# Side-chain changes in a minibinder against YhfK

The target is YhfK, a putative sugar epimerase from Corynebacterium. Its binding site consists mostly of loops, with hydrophobic patches, a glycine-rich stretch and several basic residues.

Target sequence: MTQQHTVLIVGGHGKVALKLAPLLTERGMHVSSMIRSSEQAEDIQATGAEPVIADVRNLSAKDWDELLQGVDTLIWSAGAGGKGGTENTYAVDRDAAIASIGATERAGIRYIMVSFWGATTRAIPEDHPLHHYGLAKKAADEALLDSKLEFAILAPTALSEEDATGIALHSLEDSQAAPERDTSRELVARVAAFQAQSEHLPNAILPFCDGEDAIPEAFGIA

Starting binder sequence: SLMERFERIKKKLEELKKYPNEEEEDKLEKEASEAYNELVEKGDEREEFIKAKEYLGYVLILLFSH

Structure prediction before any mutation:
Amino acid sequence: MTQQHTVLIVGGHGKVALKLAPLLTERGMHVSSMIRSSEQAEDIQATGAEPVIADVRNLSAKDWDELLQGVDTLIWSAGAGGKGGTENTYAVDRDAAIASIGATERAGIRYIMVSFWGATTRAIPEDHPLHHYGLAKKAADEALLDSKLEFAILAPTALSEEDATGIALHSLEDSQAAPERDTSRELVARVAAFQAQSEHLPNAILPFCDGEDAIPEAFGIA
Amino acid sequence: SLMERFERIKKKLEELKKYPNEEEEDKLEKEASEAYNELVEKGDEREEFIKAKEYLGYVLILLFSH
Repeated sequence: MTQQHTVLIVGGHGKVALKLAPLLTERGMHVSSMIRSSEQAEDIQATGAEPVIADVRNLSAKDWDELLQGVDTLIWSAGAGGKGGTENTYAVDRDAAIASIGATERAGIRYIMVSFWGATTRAIPEDHPLHHYGLAKKAADEALLDSKLEFAILAPTALSEEDATGIALHSLEDSQAAPERDTSRELVARVAAFQAQSEHLPNAILPFCDGEDAIPEAFGIA
Repeated sequence: SLMERFERIKKKLEELKKYPNEEEEDKLEKEASEAYNELVEKGDEREEFIKAKEYLGYVLILLFSH
């Protein structure tokens, strides 16, 4: 009998996370989904996950250590998306993300980051409204790259609600250029679930979009 | 025009940053996606079209990922 793998999803009510949680539970994992409001709890329970009410902006290092007890993998799928202004972007997408990386390192567990195509290899122009969001995500990705964690950084392109196809896995070098195809949120969820179920994480940035390859084959695991 | 649609999308995005509304976000995501695809198909290399395409590309990657 294998011990049940426990996953904590930060940003558990996001569109990707809501597709991800059922995939993880179907794979026999115990899932906790972090949400900010009890009003979202029924949506979380419907996915098979356990709702955990917390605001990442308010968590101390001790709070993180308590939340991560018994957790095997943290999946970061949170983001302010520029909502609530630049201060909120840095509080959530940079500072809380980096705090969670520190906490997972202290706990000795694995980290899966949902990032984006080009976060570390391209610059969002200074006059773009998401400039600071890009800087925040880059800082979080770099903190994870500099960590001692076993990790994966998922770097999809523009997200869609289309049905998932297979995958087109790209190199980090490819992500220096503008992408030519979007990525279904379902595919992002499927890649995250695949990584969570994997015995080893690649310790790398994984740029990808929808394509024609089967996920196990793209990652060299047939 | 396509550039007029782009400017309207920018204005609506600034409003959503201040006053989040999930239904309006879904509508604007669809509008942004359509404009982005038209910019890609047009392939206009003038700087204003390249900048509009880049703007919407990041919006679609980052803003509507939640």

The 66-residue binder rests its third helix against target F116, I124, H128 and L130, while its second helix forms salt bridges with target K15 and R185. All structures and binding effects described here are computed, not measured. Each mutant is compared with the reference, the best design so far, which is initially the starting binder.

## I61Y

I61Y, in helix 3, is predicted to bind more weakly, so I61 stays. The isoleucine lies against target F116, T157 and A158. Tyrosine cannot be placed reliably, so a poor fit for its larger ring is only a possible explanation.

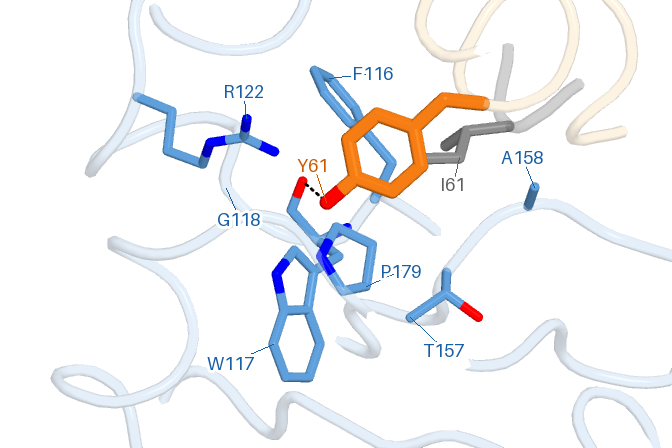
I61Y near target F116, T157 and A158, with the old side chain gray, the new one orange and target residues blue. Each close-up shows one of several predicted models, with close polar atoms joined by dashes; the discussion ignores those that don't recur across predictions.

## D26E

D26E, in helix 2, is expected to leave affinity about the same and is not kept. Aspartate forms a salt bridge with target K15, whereas the longer glutamate finds no lasting partner. That bridge may therefore contribute little.

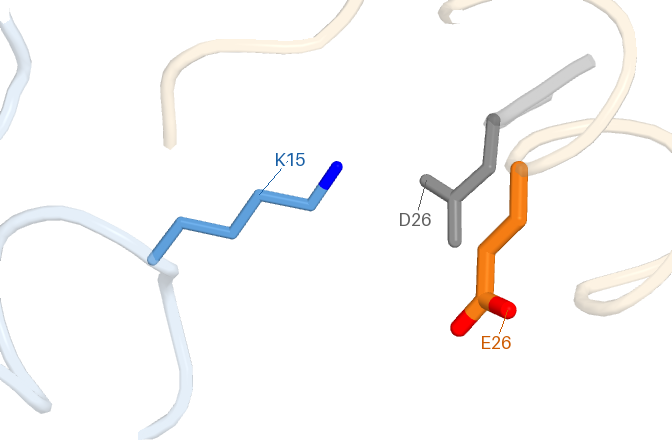
D26E beside target K15.

## L62I

With L62I, in helix 3, predicted binding hardly moves, and leucine remains. Both isomers touch target F116, L130 and Y133, suggesting that this hydrophobic patch accepts either branching pattern.

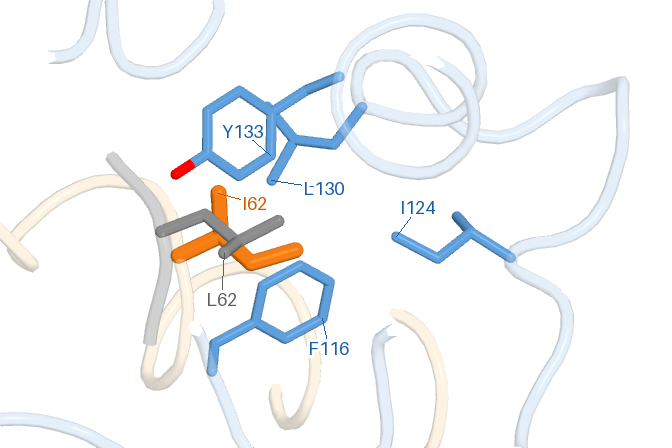
L62I among target F116, I124, L130 and Y133.

## S65L

The S65L mutant is expected to be a stronger binder and becomes the reference. In the binder's C-terminal loop, serine touches target L159, while leucine reaches V114 as well. The larger, nonpolar side chain probably buries more of this hydrophobic surface.

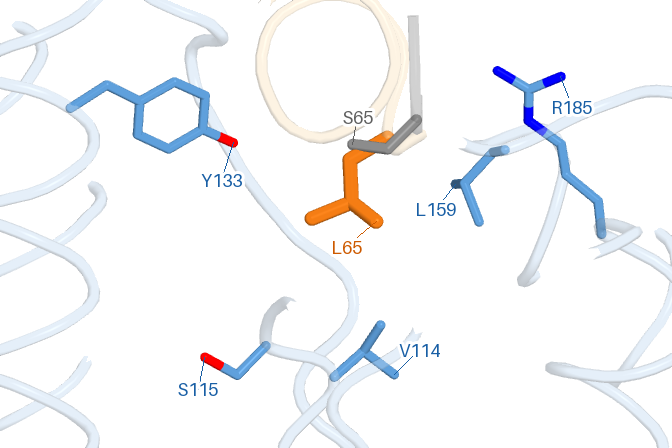
S65L with target V114, S115 and L159.

## L62F

L62F is expected to reduce affinity and is dropped. The ring still meets target L130 and Y133 and adds G81 and G82, but leucine's contact with F116 and backbone hydrogen bond to Y133 disappear. Binder L63 also loses target G81. Since isoleucine is tolerated here, the ring's bulk is the likely problem.

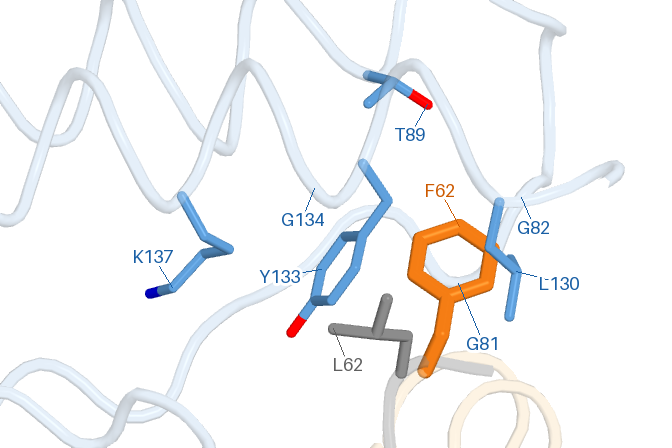
L62F near target G81, G82, L130 and Y133.

## L65I

L65I is predicted to bind more weakly, so the reference keeps leucine. Either residue contacts target V114 and L159, but elsewhere binder Y36 loses target A158. Isoleucine branches closer to the backbone, which may shift how the binder sits.

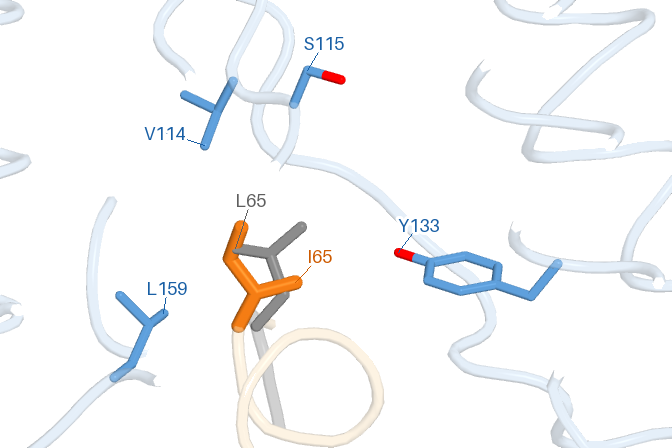
L65I beside target V114 and L159.

## Y58K

Y58K, in helix 3, is expected to be a much weaker binder and is set aside. Tyrosine nestles against target F116, I124 and H128 and hydrogen-bonds to R122. Lysine has no dependable modelled position. Plausibly, a flexible chain cannot replace the ring's packing, and its positive charge is unwelcome near the arginine.

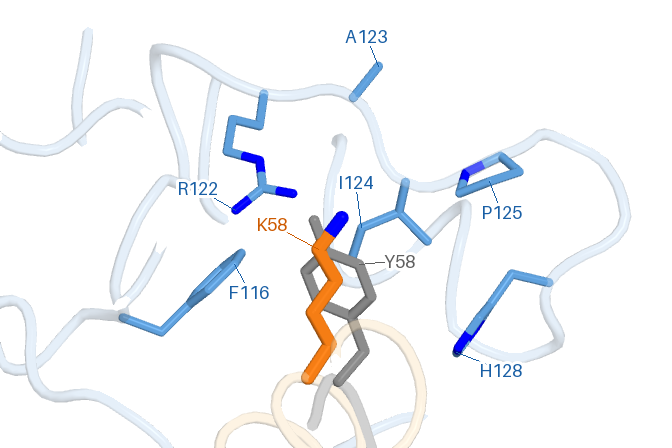
Y58K among target F116, R122, I124 and H128.

## H66L

At the binder's last residue, H66L is expected to reduce affinity, and histidine stays. Both residues touch target A78 and share a main-chain hydrogen bond with K15. Leucine gains target S77 but gives up the packing and hydrogen bond at G79, while binder L63 loses target G81. A looser hold on this glycine-rich loop may explain the cost in this reference.

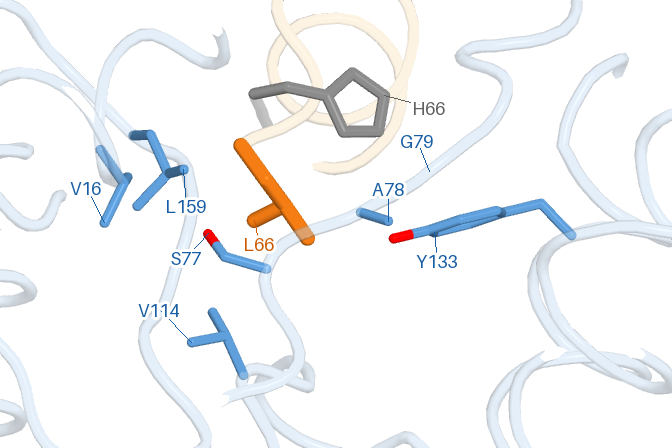
H66L near target S77, A78 and G79.

## Y58W

Y58W is predicted to bind more tightly and is carried forward. Tryptophan retains target F116, I124 and H128, and lies against R122 instead of hydrogen-bonding to it. Taken with the lysine result, this suggests that a broad aromatic face matters more than tyrosine's hydroxyl.

The surroundings adjust too. Binder E25, I61 and L62 gain contacts with target K83, P179 and I124, respectively. Binder Y36 and L60 leave target A158, and binder I61 leaves target T157.

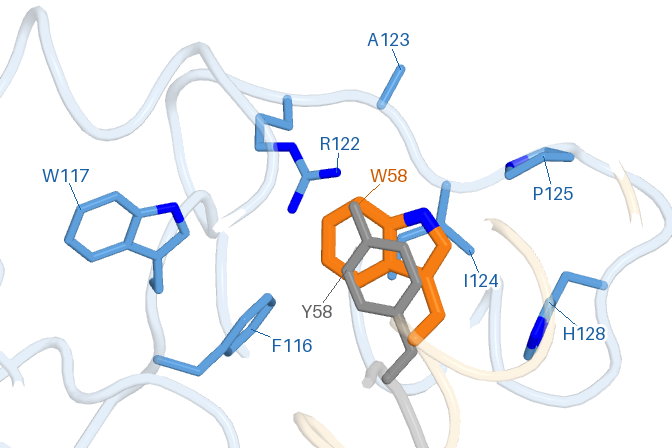
Y58W with target F116, R122, I124 and H128.

## K17L

In helix 1, K17L is expected to enhance affinity and joins the reference. Lysine touches target P129 and hydrogen-bonds to its backbone. Leucine contacts target G82, K83, P129 and L130, and its main chain hydrogen-bonds to that of G84. A neutral side chain may settle more easily between these two loops, next to a target lysine. This apparently outweighs two lost contacts, binder E25 with target K83 and binder L63 with target L130.

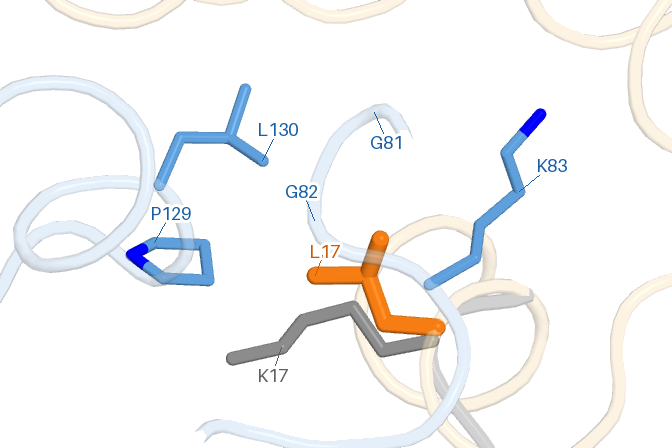
K17L near target G82, K83, P129 and L130.

## H66N

H66N is predicted to bind about as tightly as the reference, which stands. Asparagine preserves the main-chain hydrogen bonds to target K15 and V16, but lacks histidine's packing against A78 and G79 and its hydrogen bond to Y133. Those side-chain contacts seem dispensable in this background.

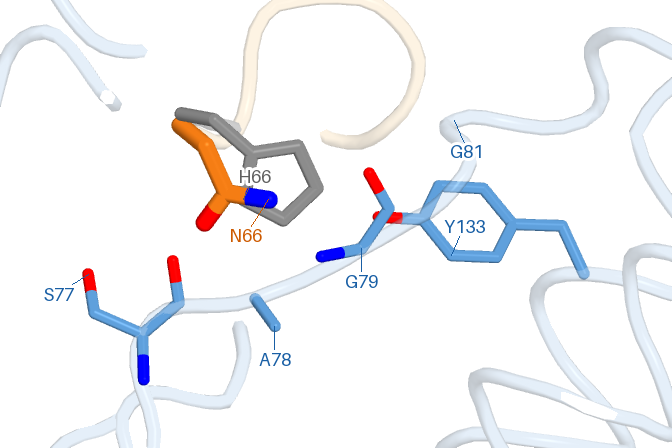
H66N beside target A78, G79 and Y133.

## E29W

E29W, in helix 2, has little expected effect on affinity and is not adopted. A salt bridge to target R185 gives way to a glancing contact with L159. The bridge appears nonessential, and the large ring seems to find little surface to cover.

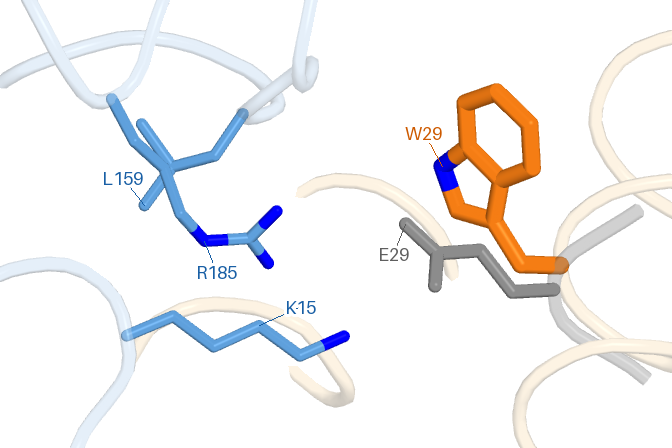
E29W with target K15, L159 and R185.

## L63F

Tighter binding is predicted for L63F, in helix 3, making it the new reference. Leucine only grazes target G81 and L130, whereas phenylalanine rests against K83 and L130. The ring probably fills space that leucine leaves open, enough to offset binder H66 losing its hydrogen bond to target Y133.

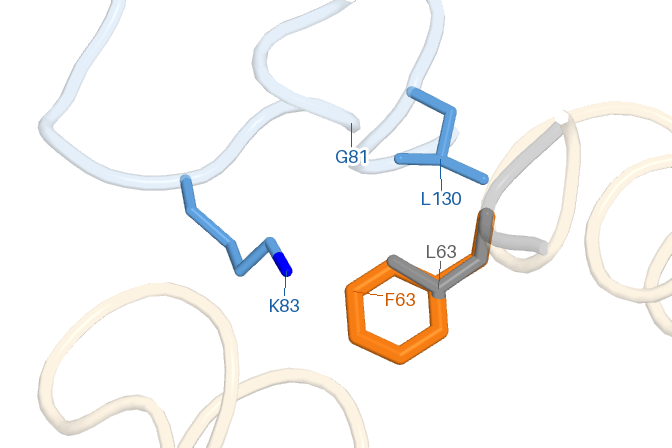
L63F near target G81, K83 and L130.

## L13R

L13R, in helix 1, is expected to reduce affinity sharply and is discarded. Leucine contacts target P129, and arginine adds L130. Binder V59 and L65 also gain target L130 and L159, respectively. However, binder L17 loses its hydrogen bond to target G84 and its contact with P129, and binder F63 loses target K83. Fitting a long, charged side chain beside a nonpolar patch seems to disturb more valuable neighbors.

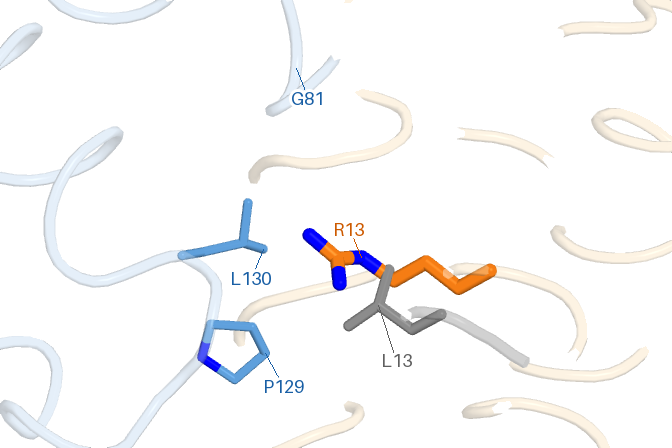
L13R beside target G81, P129 and L130.

## H66Y

The H66Y mutant is expected to be a comparable binder, so histidine is retained. Besides keeping the main-chain bonds to target K15 and V16, tyrosine touches S77, A78, G79 and V114. It also hydrogen-bonds to target K137 and the backbones of A78 and V114. The contacts do not explain why no benefit follows.

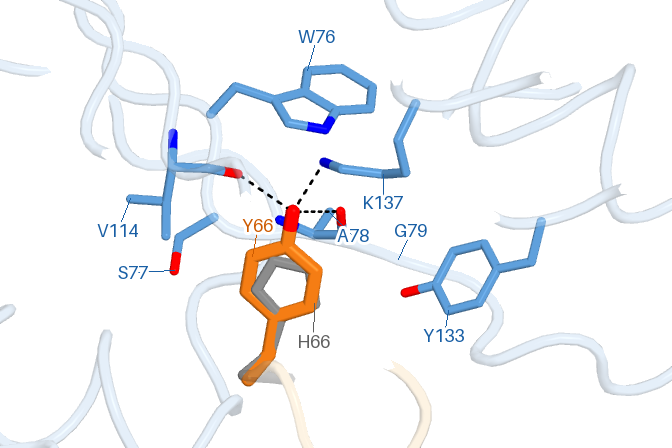
H66Y among target S77, A78, G79, V114 and K137.

## L13V

Predicted affinity is essentially unchanged by L13V, and leucine stays. Valine only brushes target P129, against which leucine sits more fully. Close packing here seems optional, suggesting that arginine's penalty comes from its charge or length.

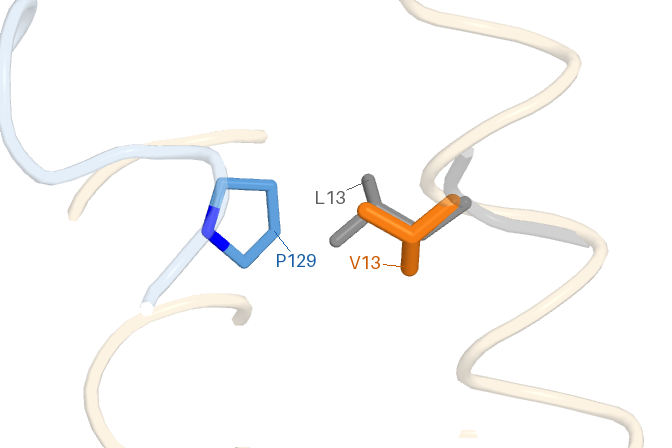
L13V beside target P129.

## H66N revisited

H66N, now in a binder carrying F63, is again predicted to bind about as well as the reference and is not kept. The main-chain hydrogen bond to target V16 survives, while the one to K15 is lost without apparent cost.

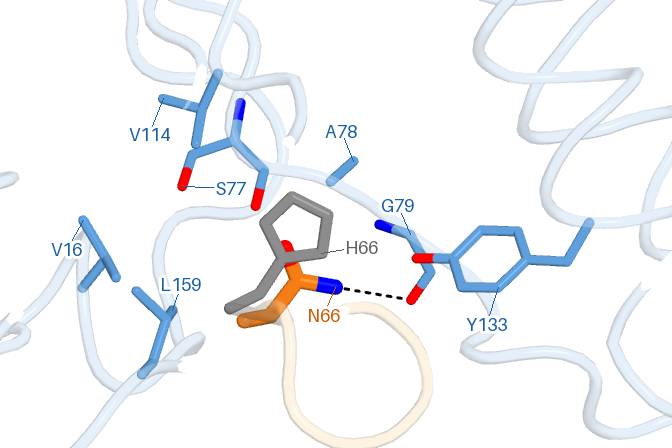
H66N near target V16, S77, A78 and G79.

## H66V

H66V is expected neither to enhance nor to reduce affinity appreciably, leaving the reference as it is. Valine keeps histidine's main-chain bonds to target K15 and V16 and adds contacts with S77 and A78. In this background, the position appears to act mainly through its backbone.

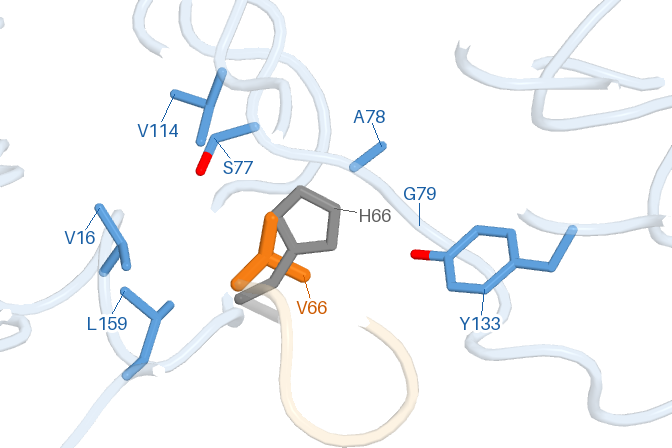
H66V with target V16, S77 and A78.

## The resulting design

The best design overall combines K17L, Y58W, L63F and S65L. It is predicted to bind far more tightly than the starting binder, and its interface is modelled with confidence.

Final binder sequence: SLMERFERIKKKLEELLKYPNEEEEDKLEKEASEAYNELVEKGDEREEFIKAKEYLGWVLILFFLH

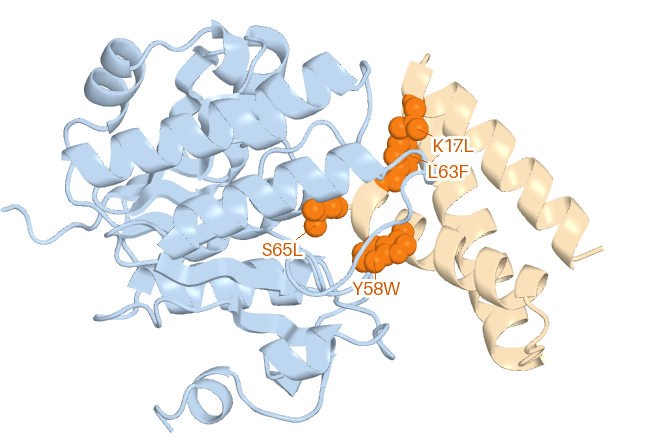
The whole final complex, with the target pale blue, the binder pale orange and the side chains that differ from the start as orange spheres.

## What YhfK wants from a binder

The predictions favor a hydrophobic face on helix 3, with each side chain sized to its place. Binder position 58 prefers tryptophan against target F116, R122, I124 and H128, and position 63 prefers phenylalanine against target K83 and L130. Between them, aliphatic residues fare better than the rings tried: isoleucine at 61, and leucine or isoleucine at 62.

Leucine is favored at binder position 17, where it spans two target loops, and at 65, where it ends up against target S115 and F116. Position 13 accepts leucine or valine. Position 66 hydrogen-bonds through its backbone to target K15 and V16, and histidine, asparagine, tyrosine and valine serve similarly in the final background. The salt bridges from binder positions 26 and 29 each appear expendable.

The predictions argue most strongly against lysine at 58 and arginine at 13, both positive charges beside nonpolar target surface. They also disfavor tyrosine at 61, phenylalanine at 62, isoleucine at 65 and, in the one background tested, leucine at 66.